The binder covered two strand edges of a Rieske domain-containing protein from Thermoplasmatales archaeon E-plasma, one near each end of the target chain, along with a neighboring patch of aromatic and aliphatic side chains. All structures and changes in binding described here were computed, not measured.

Target sequence: MTDEDLTVAHWEGKYFAYESKCPHRKGPIFMGRLKPGACITCPSHKITFSLETGEIIHNPIPDSMKDYHDSDNLRIFTVLENKDEITVNY

Starting minibinder, 69 residues: GEIIINKPPKKAKEYRYTVRIRSNEKGIREAILILRPRDNGTIEAILRLRVKNGKVIRIPKEFFKLPPQ

The two are predicted to dock like this:
Amino acid sequence: MTDEDLTVAHWEGKYFAYESKCPHRKGPIFMGRLKPGACITCPSHKITFSLETGEIIHNPIPDSMKDYHDSDNLRIFTVLENKDEITVNY
Amino acid sequence: GEIIINKPPKKAKEYRYTVRIRSNEKGIREAILILRPRDNGTIEAILRLRVKNGKVIRIPKEFFKLPPQ
């Protein structure tokens, strides 16, 4: 049986679902700031991800810090919107 | 599903609640709700969930709104 720690955000009239811990080094991305264009910035290392695709938009860690710089994309889950509810598939 | 907020929030940049979600009895034990009002009248609304056995989670939209004050 799978435990999941996931987050749902309502932003810019849309709902997004994603993992609650940053794929970089498990920072608390669920507390991160939501930004225009459906983006979120992790508070730990300030890596910004797309909430639509999970792809890295901006990674401010210097490229010279190879292993520390690298991050997977943010894991995104499917969201369906109904009249009174949203449904998250994971 | 029912969200419980025990007292009105004071004016703040961010409101944070620990909530219990009864409509997802098998999949959710505890959730953290974060609401951050923006200057333009919109809200960053964030709900963190610890879920078990869930292929599908249903969440009422009312969780993403500020309670009336």
């Amino acid at each position: 049986m799978t435990d999941e720690d996931l987050t749902v955000a309502h932003w810019e009239g849309k709902y997004f679902a994603y993992e609650s811990k940053c794929p970089h080094r498990k920072g608390p991305i669920f507390m991160g700031r939501l930004k225009p264009g459906a983006c979120i910035t992790c508070p730990s290392h300030k890596i910004t991800f797309s909430l639509e695709t999970g792809e890295i938009i901006h990674n401010p860690i210097p490229d010279s810090m190879k292993d520390y710089h690298d991050s997977d994309n943010l894991r995104i889950f499917t969201v369906l919107e109904n009249k009174d509810e949203i449904t998250v598939n994971y | 599903g029912e969200i419980i907020i025990n007292k009105p929030p004071k004016k703040a940049k961010e409101y944070r609640y620990t909530v219990r979600i009864r409509s997802n009895e098998k999949g959710i034990r505890e959730a953290i709700l974060i609401l951050r009002p923006r200057d333009n009248g919109t809200i960053e609304a964030i709900l963190r969930l610890r879920v078990k056995n869930g292929k599908v989670i249903r969440i009422p939209k009312e969780f993403f709104k500020l309670p009336p004050q």

Binder strand 4 paired with the target backbone from Glu4 to His10, and strand 5 with target Ile86 and Val88. Binder strand 3 lay across target Phe30 to Arg33. All mutations were in the binder, and each mutant was built from, and compared with, the best design so far.

## V51L and P60L

V51L with P60L rendered the binder far less sticky toward the target in the prediction. Binder Val51 had paired with target Glu4 and rested against Tyr90, while binder Pro60 only grazed target Asp84 and Glu85. The mutant could not be placed reliably, so its contacts offered no explanation.

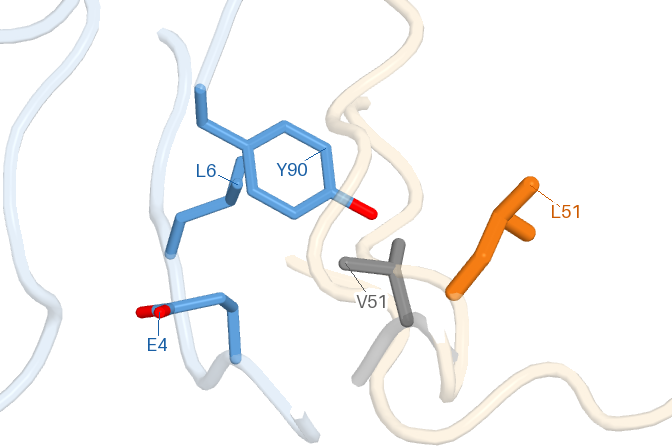
V51L laid onto the earlier pose near target Glu4, Leu6 and Tyr90, with the old side chain gray, the new one orange and target residues blue. Dashes in these pictures mark polar contacts in a single prediction; only those that persist from model to model count as bonds in the text.

## V51L and K61R

In the V51L/K61R mutant, the binder's predicted hold was far weaker. Binder Lys61 had formed a salt bridge with target Glu81 and hydrogen bonds to the backbone from Asn82 to Asp84. No dependable pose emerged. Arginine's broader tip may fit that turn poorly, but V51L, shared with the previous mutant, was also suspect.

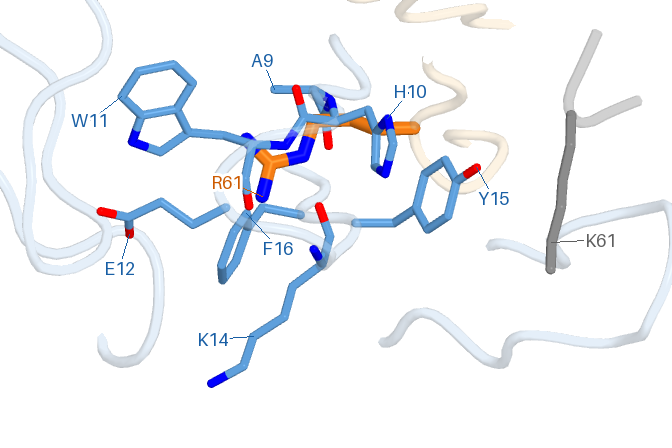
K61R laid onto the earlier pose, with target His10, Trp11 and Tyr15.

## R36E and F64R

With R36E and F64R, the modelled interaction was greatly weakened. Binder Arg36 had hydrogen-bonded to the backbone of target Met31 and Gly32, and binder Phe64 had nestled among target Val8, His10, Tyr15 and Ile86. The binder shifted, leaving its Glu36 skimming target Phe30 and its Arg64 without a steady partner. Losing either a hydrogen-bond donor or an aromatic contact could have been costly.

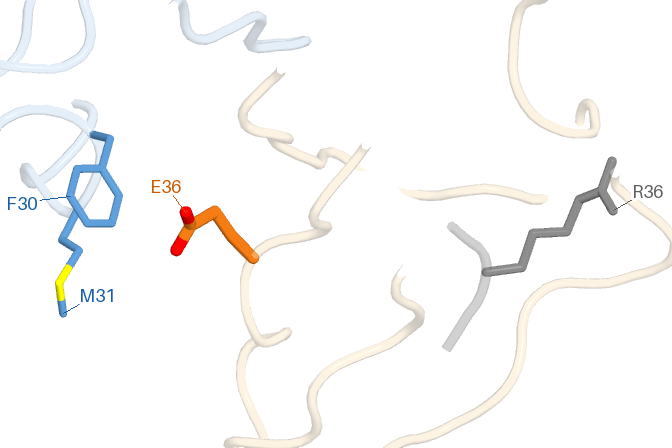
R36E near target Phe30 and Met31, with the old binder laid onto the new pose.

## T42V and V56T

T42V with V56T rendered the binder more potent in predicted binding. Both original side chains had only brushed the target. Binder Val42, with a methyl replacing a hydroxyl, now sat against target Trp11, while the reverse swap let binder Thr56 hydrogen-bond to target Asn89. Either match of polarity may have helped, although binder Glu44 lost its salt bridge to target Arg33. Both mutations were carried forward.

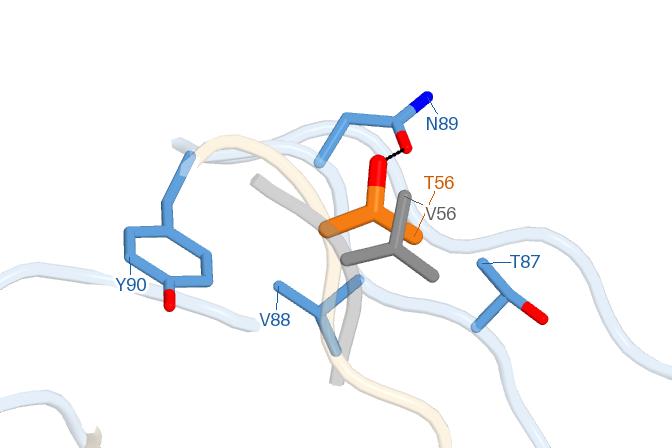
V56T beside target Thr87, Val88, Asn89 and Tyr90.

## R29K and V51N

R29K with V51N was predicted to make the binder much less sticky. Binder Arg29 had formed a salt bridge with target Asp3, which lysine did not maintain. Binder Asn51 kept the backbone pairing and hydrogen-bonded to target Tyr90, but lost valine's packing against target Glu4 and Leu6. The new polar bonds apparently could not offset these losses.

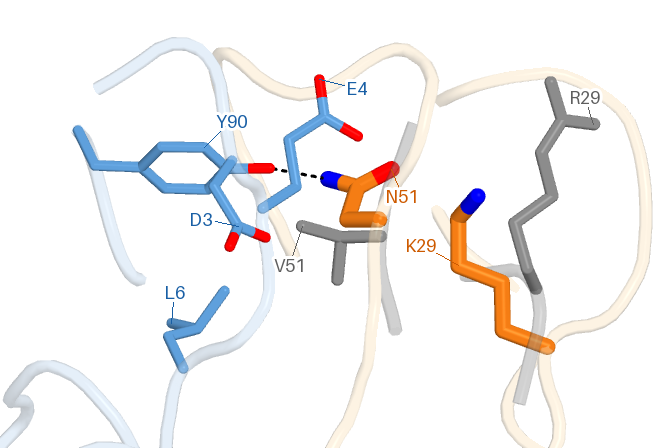
V51N and R29K with target Asp3, Glu4, Leu6 and Tyr90.

## E44L and L47M

In the E44L/L47M mutant, the computed hold on the target was weaker. Binder Glu44 had lain against target Trp11 and Leu34, bonding to the latter's backbone, and binder Leu47 had paired with target Val8. Neither replacement kept a stable contact, suggesting that side-chain changes can loosen even a pairing made through the backbone.

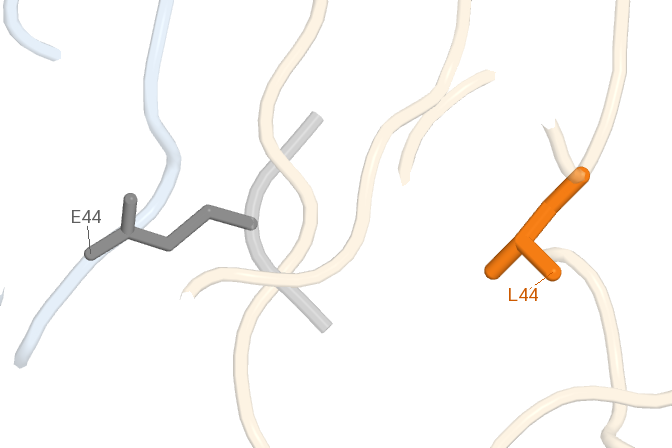
E44L with the old binder laid onto the new pose and no target residue near enough to draw.

## R48V and I57Y

With R48V and I57Y, the predicted interaction was weakened. Binder Val48 still touched target Asp5 and Phe30 but could not replace arginine's salt bridge to Asp5. Binder Tyr57 kept the backbone bond to target Val88 while losing isoleucine's packing against Val88 and Tyr90. The larger side chain thus brought no better fit.

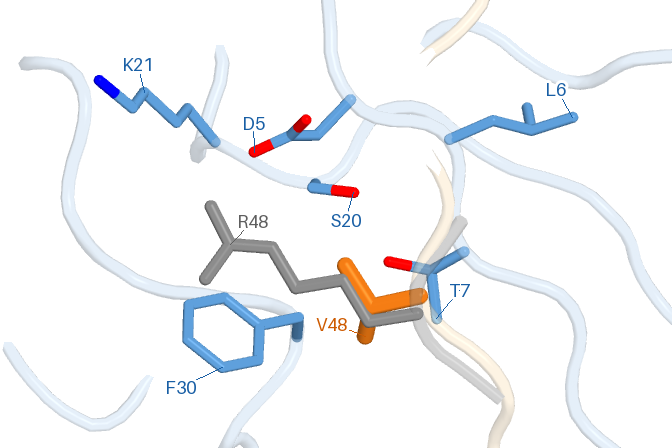
R48V among target Asp5, Ser20, Lys21 and Phe30.

## R36M and G54I

R36M with G54I left the binder far less potent in modelled binding. Binder Met36 still leaned on target Met31, but arginine's bonds to the target backbone were gone. Binder Ile54 kept its backbone bond to target Tyr90, while nearby binder Lys52 lost its own. A branched residue in place of glycine may have strained this loop.

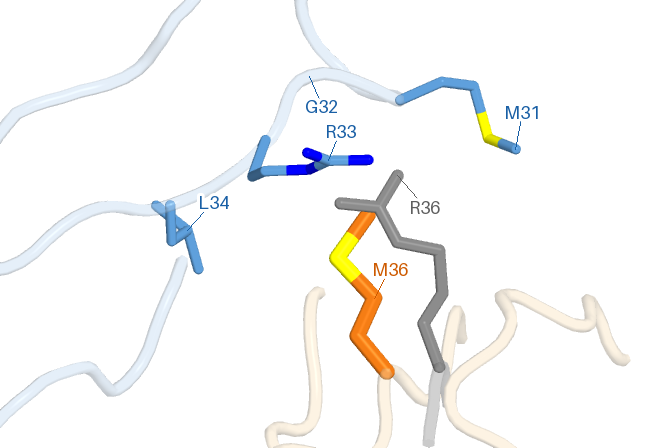
R36M beside target Met31, Gly32, Arg33 and Leu34.

## A45F and K55T

A45F with K55T made the binder far less sticky in the calculation. Binder Phe45 preserved the pairing with target His10, but its ring gained no packing. Binder Thr55 lost the backbone pairing that lysine had made with target Tyr90, and binder Arg58 lost its salt bridge to target Glu85. This edge of the interface may have loosened.

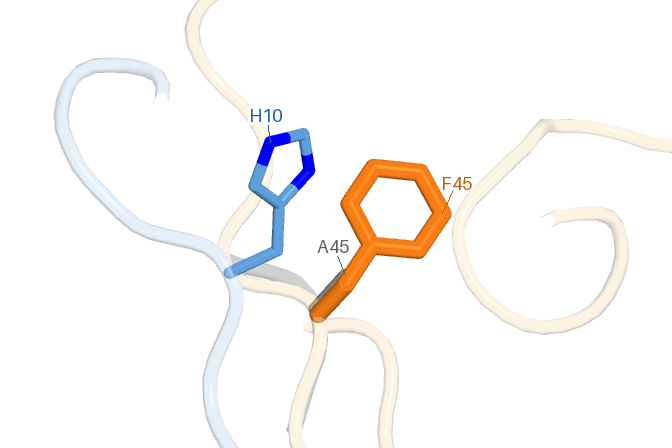
A45F next to target His10.

## R38Q and G54A

The R38Q/G54A mutant had a weaker predicted hold. Binder Arg38 had bonded to the backbone of target Leu34, despite lying near positively charged target Arg33. Glutamine removed both the like-charge approach and the bond, settling against target Trp11. Binder Ala54 kept its backbone bond to target Tyr90. Any relief from repulsion seemed insufficient to pay for the two changes.

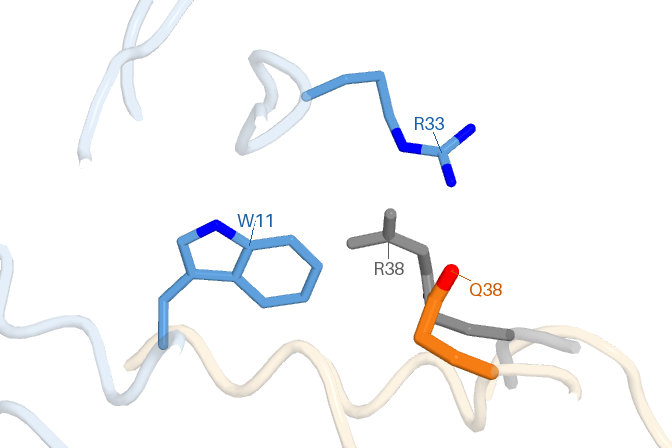
R38Q near target Trp11 and Arg33, with the old binder laid onto the new pose.

## T56F and K61H

With T56F and K61H, the computed interaction was severely weakened. The mutant had no trustworthy placement, so any explanation rested on chemistry. Phenylalanine lacks the hydroxyl with which binder Thr56 had engaged target Asn89. Histidine, shorter than lysine and mostly neutral, would probably not sustain the salt bridge to target Glu81.

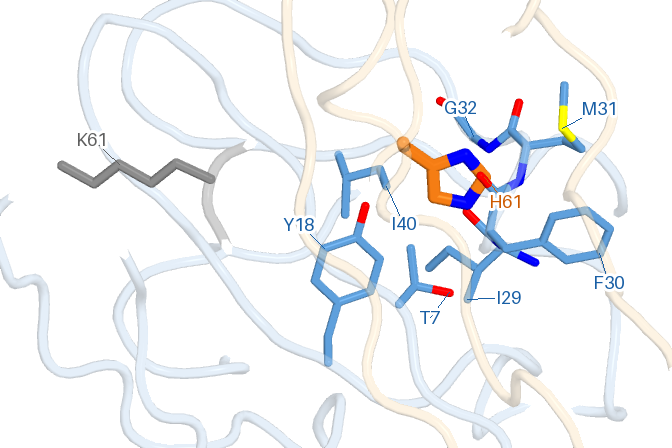
K61H laid onto the earlier pose, with target Thr7, Tyr18, Phe30 and Met31.

## R36L and R48N

R36L with R48N rendered the binder much less potent in predicted binding. Binder Leu36 lost arginine's contacts with target Met31 and Gly32. Binder Asn48 stayed against target Phe30 but traded the salt bridge to target Asp5 for hydrogen bonds to Thr7 and Ser20. The repeated losses suggested that both arginines mattered, though neither was changed alone.

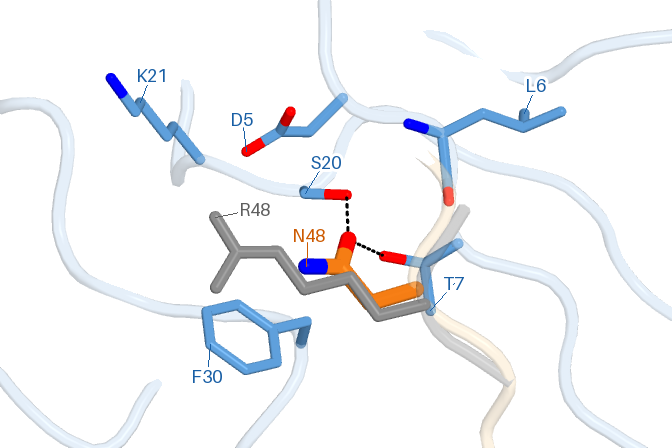
R48N among target Asp5, Thr7, Ser20 and Phe30.

## K55S and E62H

K55S with E62H was expected to leave the binder less sticky. Binder Ser55 touched target Tyr90 but, like threonine earlier, lost the backbone pairing with it. Binder Glu62 had only grazed target Asp84, and histidine found no lasting partner. The lost pairing offered the more direct explanation, although it was not isolated.

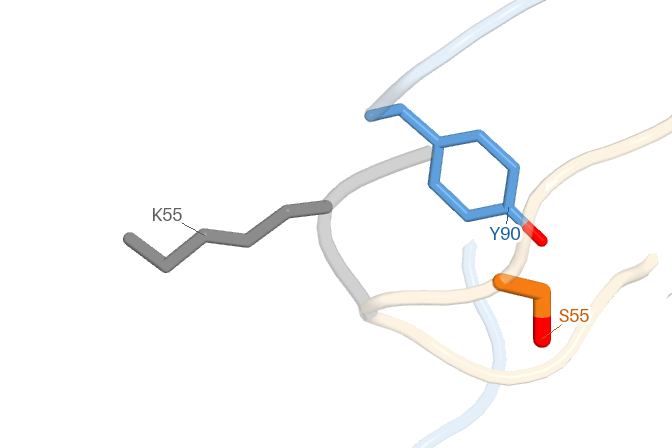
K55S near target Tyr90, with the old binder laid onto the new pose.

## A45L and I57V

In the A45L/I57V mutant, the predicted hold on the target was stronger. Binder Leu45 kept the pairing with target His10, and binder Val57 kept isoleucine's contacts with target Val88 and Tyr90. Elsewhere, binder Glu44 regained its salt bridge to target Arg33, while binder Phe64 lost contact with target Ile86. The unchanged contacts at the mutated positions did not explain the gain. Both mutations were carried forward.

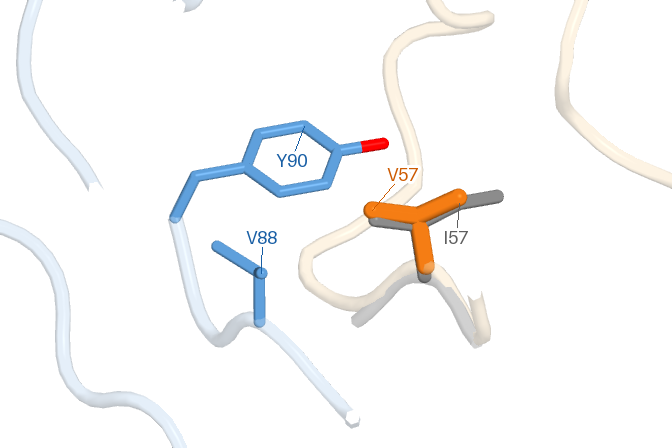
I57V beside target Val88 and Tyr90.

## E25F and N53R

With E25F and N53R, the modelled interaction was weakened. Binder position 25 had no steady target contact before or after, and binder Arg53, like asparagine, only skimmed the ends of the target chain. The contacts did not account for the decline.

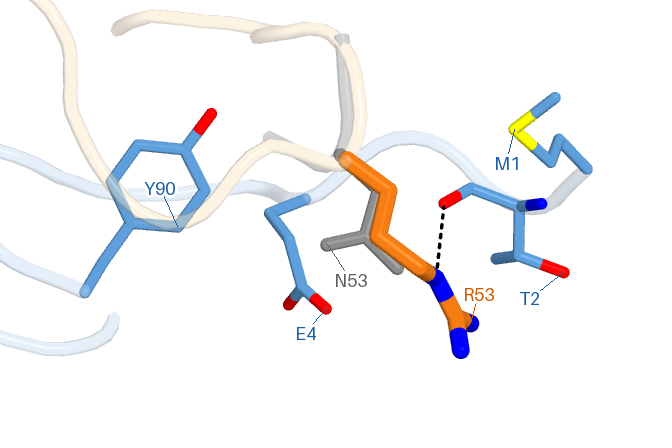
N53R near target Met1, Thr2, Glu4 and Tyr90.

## I34V and N53Q

I34V with N53Q rendered the binder far less potent in computed binding. Binder Ile34 had spanned target Phe30 and Met31, whereas the shorter valine reached only Met31. Binder Gln53 gained a bond to the backbone of target Thr2. However, binder Val42 left target Trp11, and binder Glu44 lost its polar bonds to target Arg33 and Leu34, suggesting a poorer fit across that patch.

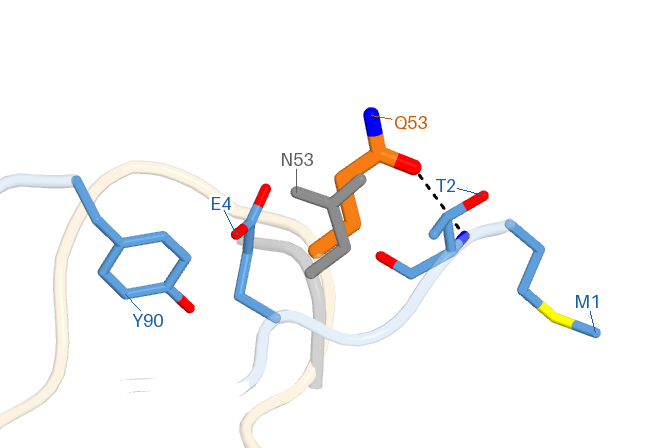
N53Q near target Met1, Thr2, Glu4 and Tyr90.

## I43L and N53R

I43L with N53R left the binder about as sticky as before in the prediction. Binder position 43 only brushed target Trp11 with either side chain. Binder Arg53 now rested on target Thr2, while binder Gly54 lost its bond to target Tyr90. The earlier decline with N53R might therefore have come from E25F, unless I43L compensated here. Neither mutation was kept.

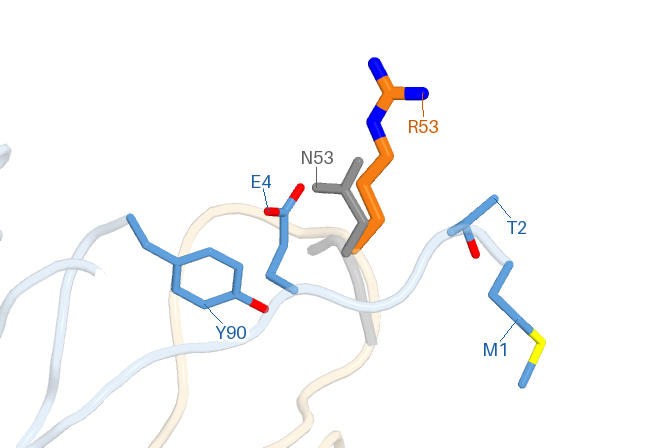
N53R with target Met1, Thr2, Glu4 and Tyr90.

## The final design and the target's preferences

The best design overall carried T42V, A45L, V56T and I57V. It was predicted to bind better than the start, with a confidently modelled interface.

Final sequence: GEIIINKPPKKAKEYRYTVRIRSNEKGIREAILILRPRDNGVIELILRLRVKNGKTVRIPKEFFKLPPQ

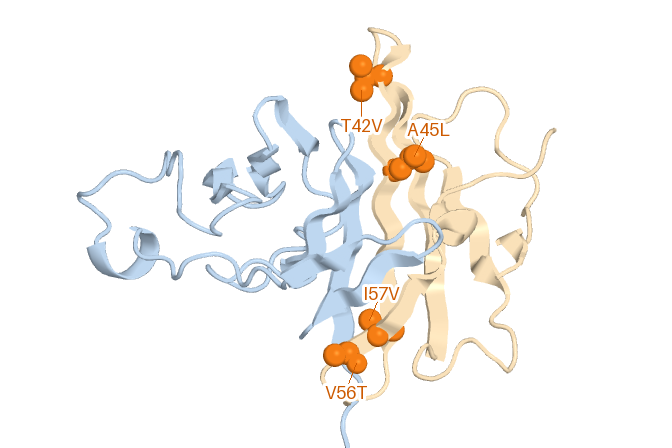
The final complex, with the target pale blue, the binder pale orange and side chains that differ from the start as orange spheres.

The predictions favored backbone pairing along both target edges, through binder positions 45, 47, 49 and 51 on one and 55, 57, 59 and 61 on the other. Because mutations came in pairs, individual side-chain preferences remained inferences.

For nonpolar contacts, the predictions favored binder Ile34 on target Phe30 and Met31, binder Val42 on target Trp11, compact valines at binder 51 and 57 around target Tyr90, and binder Phe64 beside target Tyr15. Leucine was accommodated at binder 45.

For polar contacts, they favored binder Arg29, Arg48 and Lys61 opposite target Asp3, Asp5 and Glu81, respectively. Binder Arg36, Arg38 and Glu44 supplied bonds to the target backbone, and binder Thr56 a bond to target Asn89.

They disfavored mutants that removed those charges or hydrogen bonds, put aromatic rings at binder 45, 56 or 57, or replaced binder Val51, Gly54 or Lys55 around the turn beside target Tyr90.